# Mutating a minibinder against ribonuclease VapC

The target is VapC from Pseudomonadota, a ribonuclease of the kind found in bacterial toxin–antitoxin systems.

Target sequence: MIAVVDASVAIKWFLFFRPDEDHADLALKILEETVLGKLKLVQPPHFIAEVAAVLARIKPDEAQDDLLDLLNIERGTVDTPEIHATALELAIRHQHHLFDTLYHAVALHTPGAILITADQRYFDKAKGEGRVILLSDWAPAA

Starting minibinder, 75 residues: MNRILERVREYVKENLPVLERELRRLRREGIMSSEEKEEAIRELRSDDGAVEKLLYLLREYPSVAEALKRRAAEQ

This is the structural model for those sequences.
Amino acid sequence: MIAVVDASVAIKWFLFFRPDEDHADLALKILEETVLGKLKLVQPPHFIAEVAAVLARIKPDEAQDDLLDLLNIERGTVDTPEIHATALELAIRHQHHLFDTLYHAVALHTPGAILITADQRYFDKAKGEGRVILLSDWAPAA
Amino acid sequence: MNRILERVREYVKENLPVLERELRRLRREGIMSSEEKEEAIRELRSDDGAVEKLLYLLREYPSVAEALKRRAAEQ
């Protein structure tokens, strides 16, 4: 399986101990499937910076250590003119931030890829474009 | 080795006394069966099952997360 995860999913890797962090078990299962070679992550270049910005805001004392762990996650990085063009179109069409629509554009331009997001608001806006699912609806293979 | 998953395992080991105490409390109050408590303790002590069991407990028993939060605040 090829997946794109946005910051809403990836941040759960670092917040699993919080009582209100829904579906952290599924987010960690995605990471486990990557280690097992059952899932391949493909990401836009800004992924690391976006997750790091969230960590800097919500857990500044641990953010540097978390960043090192994030940087070590095996993933492909893709950055093409077509991805940027599609991300911009999605941002205009759905009136949504470009840094968020870049994840969906990576999925739309990567054959067999699906965006997994915990952002309900984006999902509701953009589900008609295809290749996006909620983390809560994701299940590991077999 | 994935360092994020290793950190979760280390977190479980560091907090085993808090987790086991809370599981015993849940058993005493009739919220958790003796069999579930014993299985949970066994899995939390293991290298293979600790992560998945912790995440299950956090999802199913809100008081587990509260107990971990209180422990962190005491330090």

The site on VapC is built from helices and neighboring loops. Trp13, Phe14, Phe16, Phe17, Leu28, Leu31 and Val35 offer nonpolar surface, with charged residues around them, and the binder meets this surface mainly through helices 1 and 3. All structures here are computed, and each change in binding reflects how a model rates the predicted interface, with nothing measured. Each variant is compared with the parent sequence, the best design up to that point.

## 1. Arg7Ile

Arg7, on the binder's helix 1, forms salt bridges with the target's Asp66 and Asp69, although it also lies near the like-charged Lys59. After Arg7Ile, the binder is predicted to hold the target more loosely than the parent sequence does.

The model no longer places the binder with confidence. Isoleucine cannot pair with aspartate, and losing those bridges probably costs more than escaping Lys59 saves. Arg7 stays.

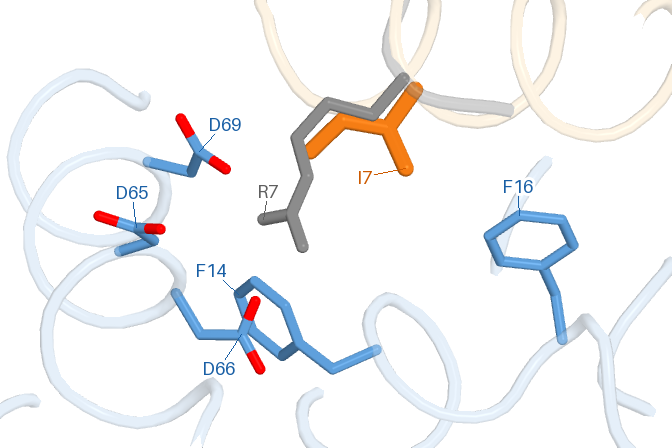
Arg7Ile near the target's Phe16, Asp66 and Asp69, with the old side chain in gray, the new one in orange and target residues in blue. Each close-up shows one of several predicted models, with close polar atoms joined by dashes; a bond that most other predictions lack is treated as absent in the text.

## 2. Ile4Leu

The binder's Ile4, also on helix 1, nestles against the target's Trp13, Phe14, Leu31, Asp69 and Ile73. In the prediction, Ile4Leu seems to hurt binding.

No reliable arrangement of the complex emerges. Leucine is as large as isoleucine but branches one carbon farther from the backbone, so this largely hydrophobic pocket may be sensitive to shape. Ile4 is kept.

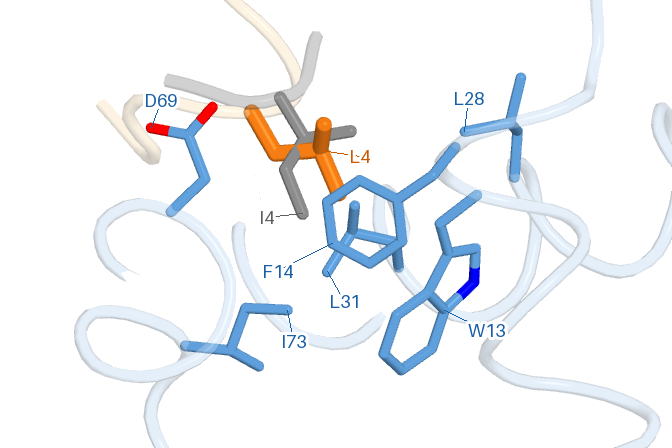
Ile4Leu among the target's Trp13, Phe14, Leu31 and Ile73.

## 3. Ala65Asn

Ala65, on the binder's helix 4, rests on Pro19 in a target loop. The model estimates that Ala65Asn leaves binding essentially unchanged.

Asn65 makes no lasting contact with the target, while the binder's Glu52 now lies near the target's Glu32. The touch on Pro19 appears dispensable, and the parent sequence stands.

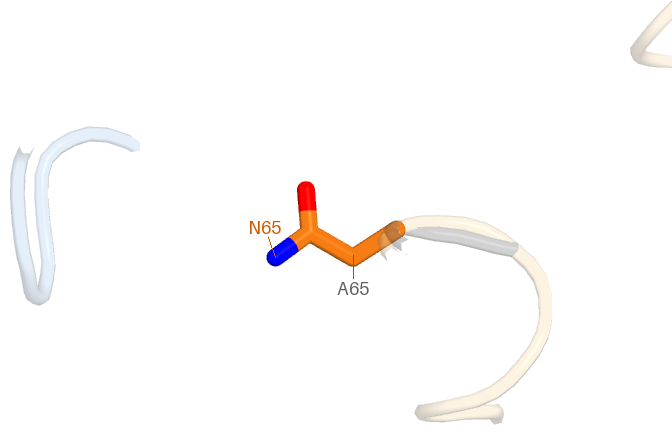
Ala65Asn, with the old binder overlaid on the new pose and no target residue near enough to show.

## 4. Val8Thr

Val8, on the binder's helix 1, packs against the target's Phe16. With Val8Thr, the modelled complex holds together much as before.

Thr8 keeps Phe16 and also reaches Leu28. The binder's Leu55 trades Leu28 for Ala24, and its Leu54 leaves Phe16. Threonine has nearly the shape of valine, which probably explains why the hydroxyl is tolerated. The mutation is not adopted.

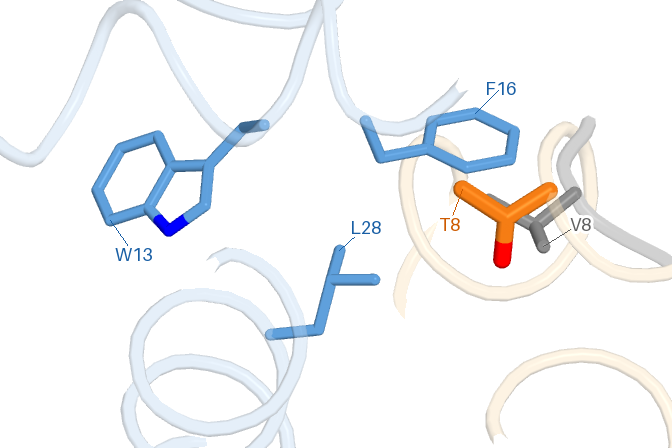
Val8Thr beside the target's Trp13, Phe16 and Leu28.

## 5. Asn2Arg

Asn2 sits in the loop just before the binder's helix 1, against the target's Leu31 and Val35. After Asn2Arg, the predicted grip is looser than that of the parent sequence.

The binder's position becomes uncertain. A long, charged side chain may suit these nonpolar neighbors poorly, and asparagine often caps the start of a helix, a job arginine does badly. Asn2 remains.

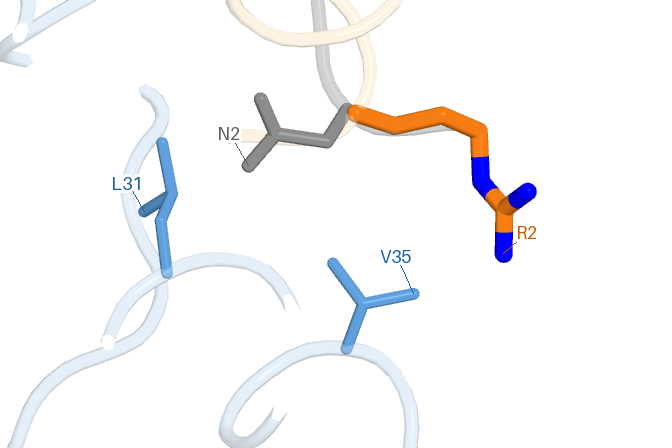
Asn2Arg next to the target's Leu31 and Val35.

## 6. Ala65His

This variant puts an imidazole ring in place of the binder's Ala65 methyl, which touches the target's Pro19. Ala65His seems not to matter for predicted binding.

Like asparagine, histidine finds no steady partner on the target, suggesting that this edge of the interface has room to spare. The parent sequence is unchanged.

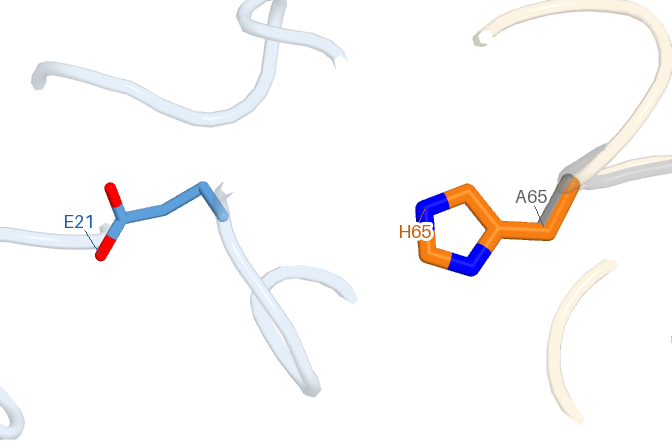
Ala65His near the target's Glu21, with the old binder overlaid on the new pose.

## 7. Ala65Ser

Serine adds just a hydroxyl to the binder's Ala65, beside the target's Pro19. The model estimates about the same binding with Ala65Ser.

Ser65 preserves the Pro19 contact. Elsewhere, the binder's Leu54 loses the target's Phe16, and its Glu52 approaches Glu32. Keeping Pro19 apparently counts for as little as losing it, and alanine stays.

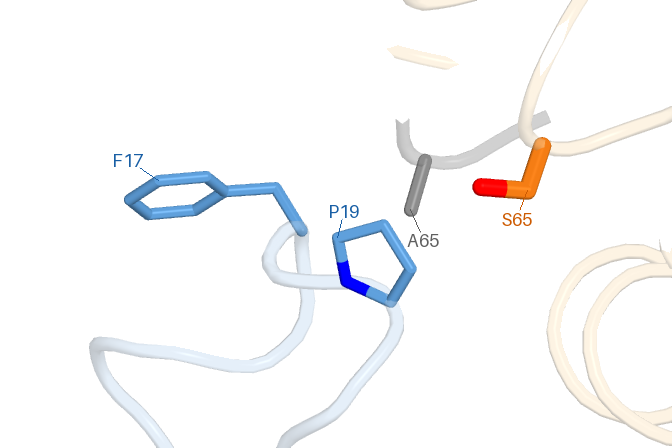
Ala65Ser with the target's Phe17 and Pro19.

## 8. Ala65Asp

Here a negative charge replaces the binder's Ala65, where it meets the target's Pro19. With Ala65Asp, the complex is predicted to be about as stable as before.

Asp65 still lies on Pro19, and the binder's Leu55 shifts from the target's Leu28 to Ala24. The carboxylate can presumably remain in water at little cost. It is not carried forward.

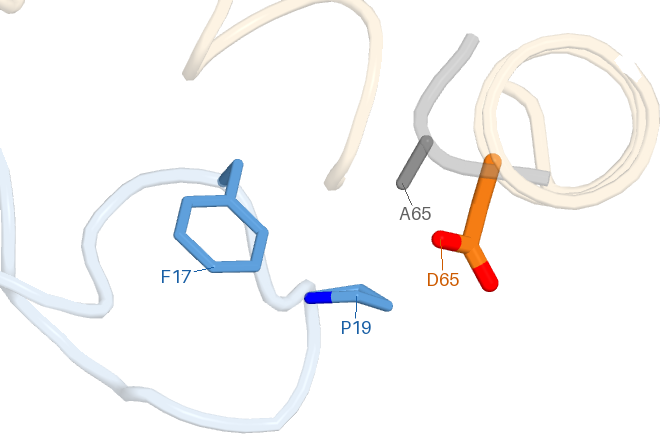
Ala65Asp alongside the target's Phe17 and Pro19.

## 9. Ile4Val

Valine removes one carbon from the binder's Ile4, in the pocket formed by the target's Trp13, Phe14, Leu31, Asp69 and Ile73. After Ile4Val, the binder is expected to hold on about as tightly as the parent sequence.

Val4 keeps all the same neighbors. Valine and isoleucine both branch at the beta carbon, whereas leucine does not, so branching seems to matter more here than volume. With nothing gained, Ile4 stays.

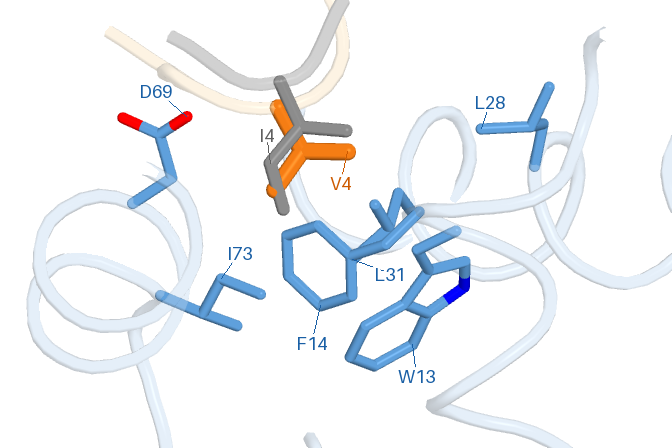
Ile4Val surrounded by the target's Trp13, Phe14, Leu31 and Ile73.

## 10. Leu5Val

Leu5, on the binder's helix 1, lies against the target's Glu32. Leu5Val appears to harm binding in the model.

The prediction does not settle on a trustworthy complex. Valine is shorter and less favorable in a helix, so it may fall short of the target or unsettle helix 1. Leucine is retained.

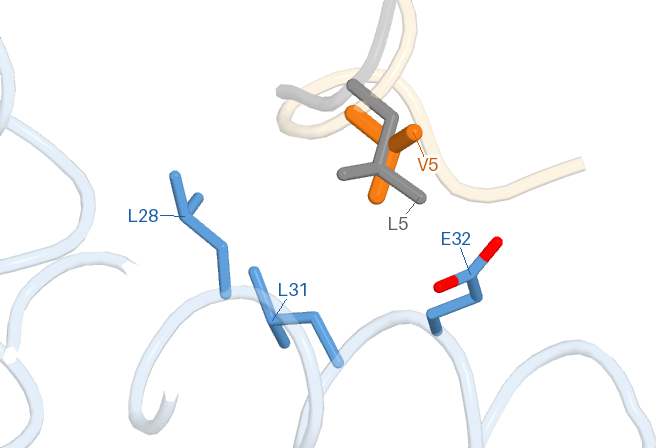
Leu5Val facing the target's Leu28, Leu31 and Glu32.

## 11. Leu5Lys

This variant places a positive charge where the binder's Leu5 touches the target's Glu32. The model estimates that Leu5Lys diminishes binding.

Again the placement is unreliable. Lysine could in principle pair with Glu32, but the target's Leu28 and Leu31 are also close. Taken with valine, the result suggests that this position needs leucine's combination of reach and nonpolar bulk, and Leu5 stays.

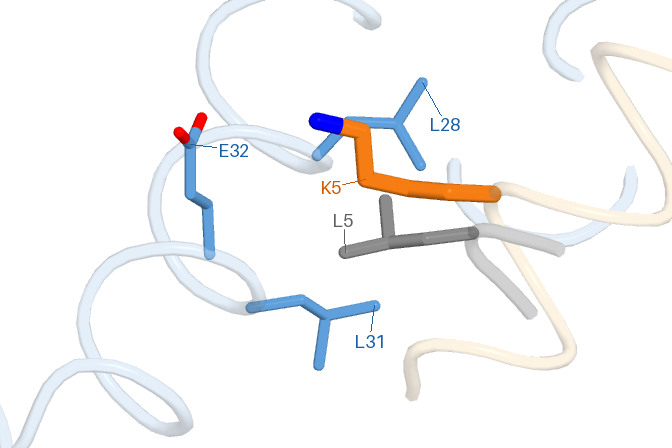
Leu5Lys by the target's Leu28, Leu31 and Glu32.

## 12. Ala65Lys

A long, basic side chain replaces the binder's Ala65, which rests on the target's Pro19. Owing to Ala65Lys, the predicted complex strengthens.

Lys65 only grazes Pro19, Glu21 and Asp22. The binder's Leu58 gains contact with the target's Phe16, and its Glu52 sits near Glu32. Loose attraction to the acidic loop is plausible, but no salt bridge forms and aspartate carried no penalty here, so the contacts do not fully explain the gain. This variant becomes the parent sequence.

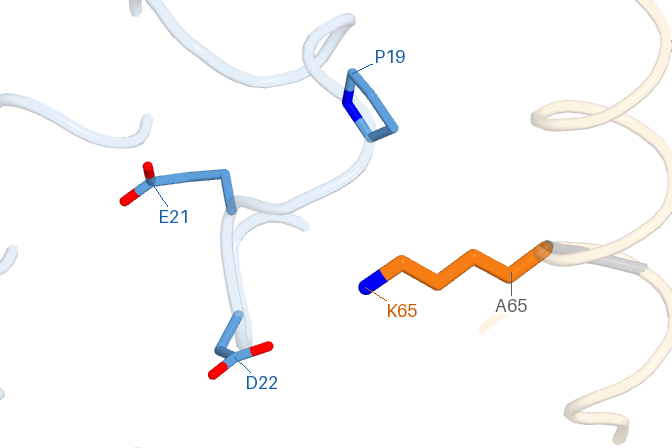
Ala65Lys near the target's Pro19, Glu21 and Asp22, with the old binder overlaid on the new pose.

## 13. Tyr56Asp

Tyr56, on the binder's helix 3, has no persistent contact with the target. After Tyr56Asp, the binder is predicted to hold on more tightly than the parent sequence does.

Asp56 forms a salt bridge with the target's Lys29. The gain likely comes from giving a previously idle position a complementary charge. Asp56 joins Lys65 in the parent sequence.

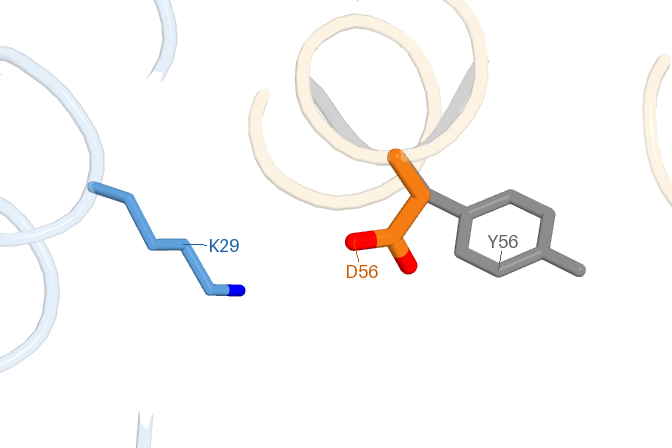
Tyr56Asp and the target's Lys29.

## 14. Glu52Trp

Glu52, on the binder's helix 3, presses against the target's Glu32, bringing like charges together. In the model, Glu52Trp seems to hurt binding severely.

Trp52 lies across the target's Leu28, Lys29 and Glu32, while the binder's Leu54 loses Phe16. The repulsion is gone, but the bulky indole may keep helix 3 from seating properly. Touching more of the target need not mean a better fit, and the mutation is dropped.

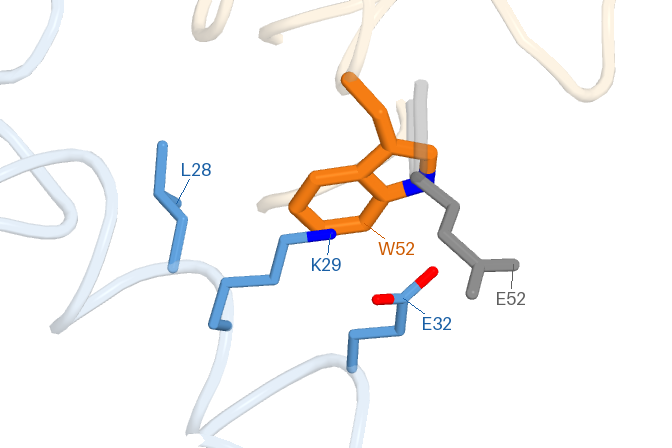
Glu52Trp against the target's Leu28, Lys29 and Glu32.

## 15. Glu52Ser

This time a small, neutral residue replaces the binder's Glu52 next to the target's Glu32. The model estimates that Glu52Ser boosts binding.

Ser52 makes a backbone hydrogen bond with Glu32, and the binder's Arg7 now packs on the target's Phe17. Tryptophan also removed the charge, so the benefit probably depends on relieving repulsion without adding bulk. Ser52 enters the parent sequence.

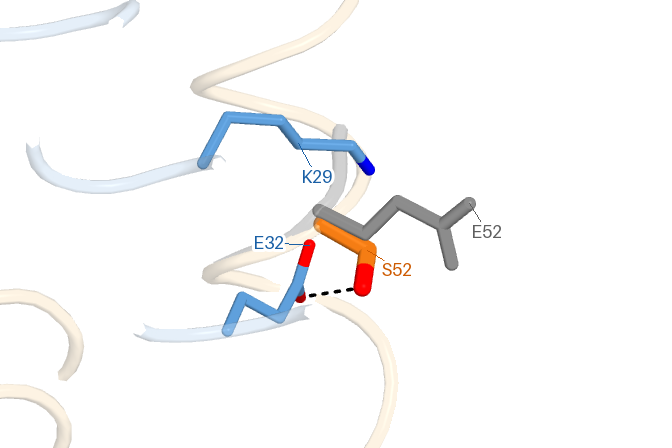
Glu52Ser beside the target's Lys29 and Glu32.

## 16. Lys65Phe

The binder's Lys65 now brushes the target's Pro19, Glu21, Asp22 and His23. With Lys65Phe, the modelled complex weakens.

Phe65 makes only glancing contact with Phe16 and Glu21. The binder's Arg7 loses the target's Phe17, though its Ile4 picks up Ile73. The ring seems to find little to bury itself against, and it gives up any attraction to the acidic loop. Lys65 stays.

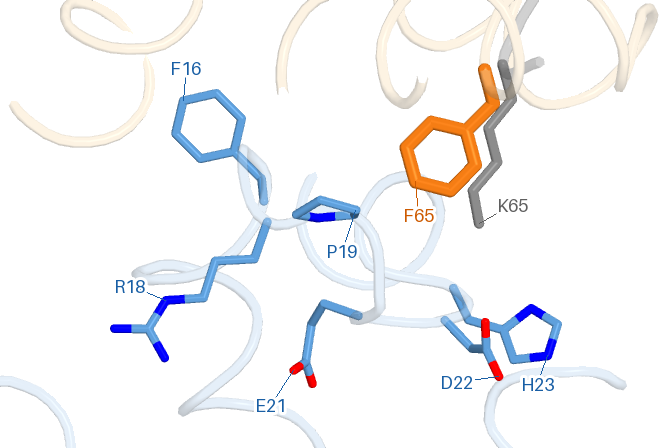
Lys65Phe near the target's Phe16, Pro19, Glu21, Asp22 and His23.

## The final design

The best design is Glu52Ser+Tyr56Asp+Ala65Lys, from variant 15. Its interface is confidently modelled, and its predicted binding is far better than that of the starting design.

Final sequence: MNRILERVREYVKENLPVLERELRRLRREGIMSSEEKEEAIRELRSDDGAVSKLLDLLREYPSVKEALKRRAAEQ

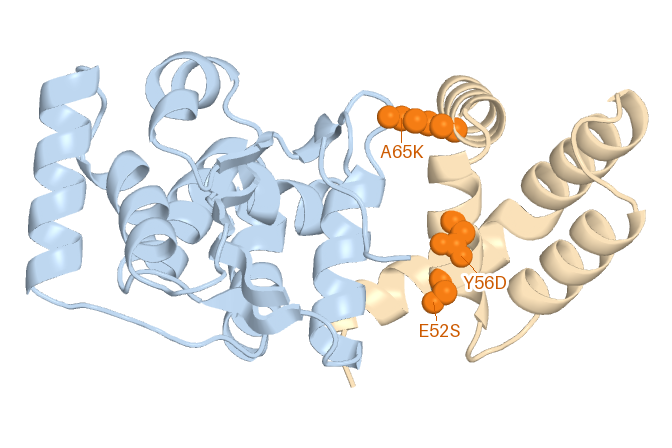
The final complex, with the target in pale blue, the binder in pale orange and the side chains that differ from the start as orange spheres.

## What this target wants from a binder

The predictions favor preserving the binding face of helix 1, where no tested mutation helps. Binder position 4 suits a beta-branched hydrophobic residue, isoleucine or valine, against the target's Trp13, Phe14 and Leu31. Position 5 prefers leucine against Leu31, Glu32 and Val35, position 7 arginine for its salt bridge to Asp66, and position 2 asparagine beside Val35. Position 8 accepts valine or threonine against Phe16. The binder's Tyr11, Leu54, Leu55 and Leu58 complete the packing around the target's Phe16, Phe17 and Leu28, though they remain untested.

The predicted gains come from tuning charge around this core: a small, neutral residue at binder position 52 facing the target's Glu32, an aspartate at 56 for Lys29 and, for less clear reasons, a lysine at 65 near Glu21 and Asp22.

The model argues against arginine at binder position 2, leucine at 4, valine or lysine at 5, isoleucine at 7 and phenylalanine in place of Lys65. At position 52, it disfavors an acid and, much more strongly, the bulk of tryptophan.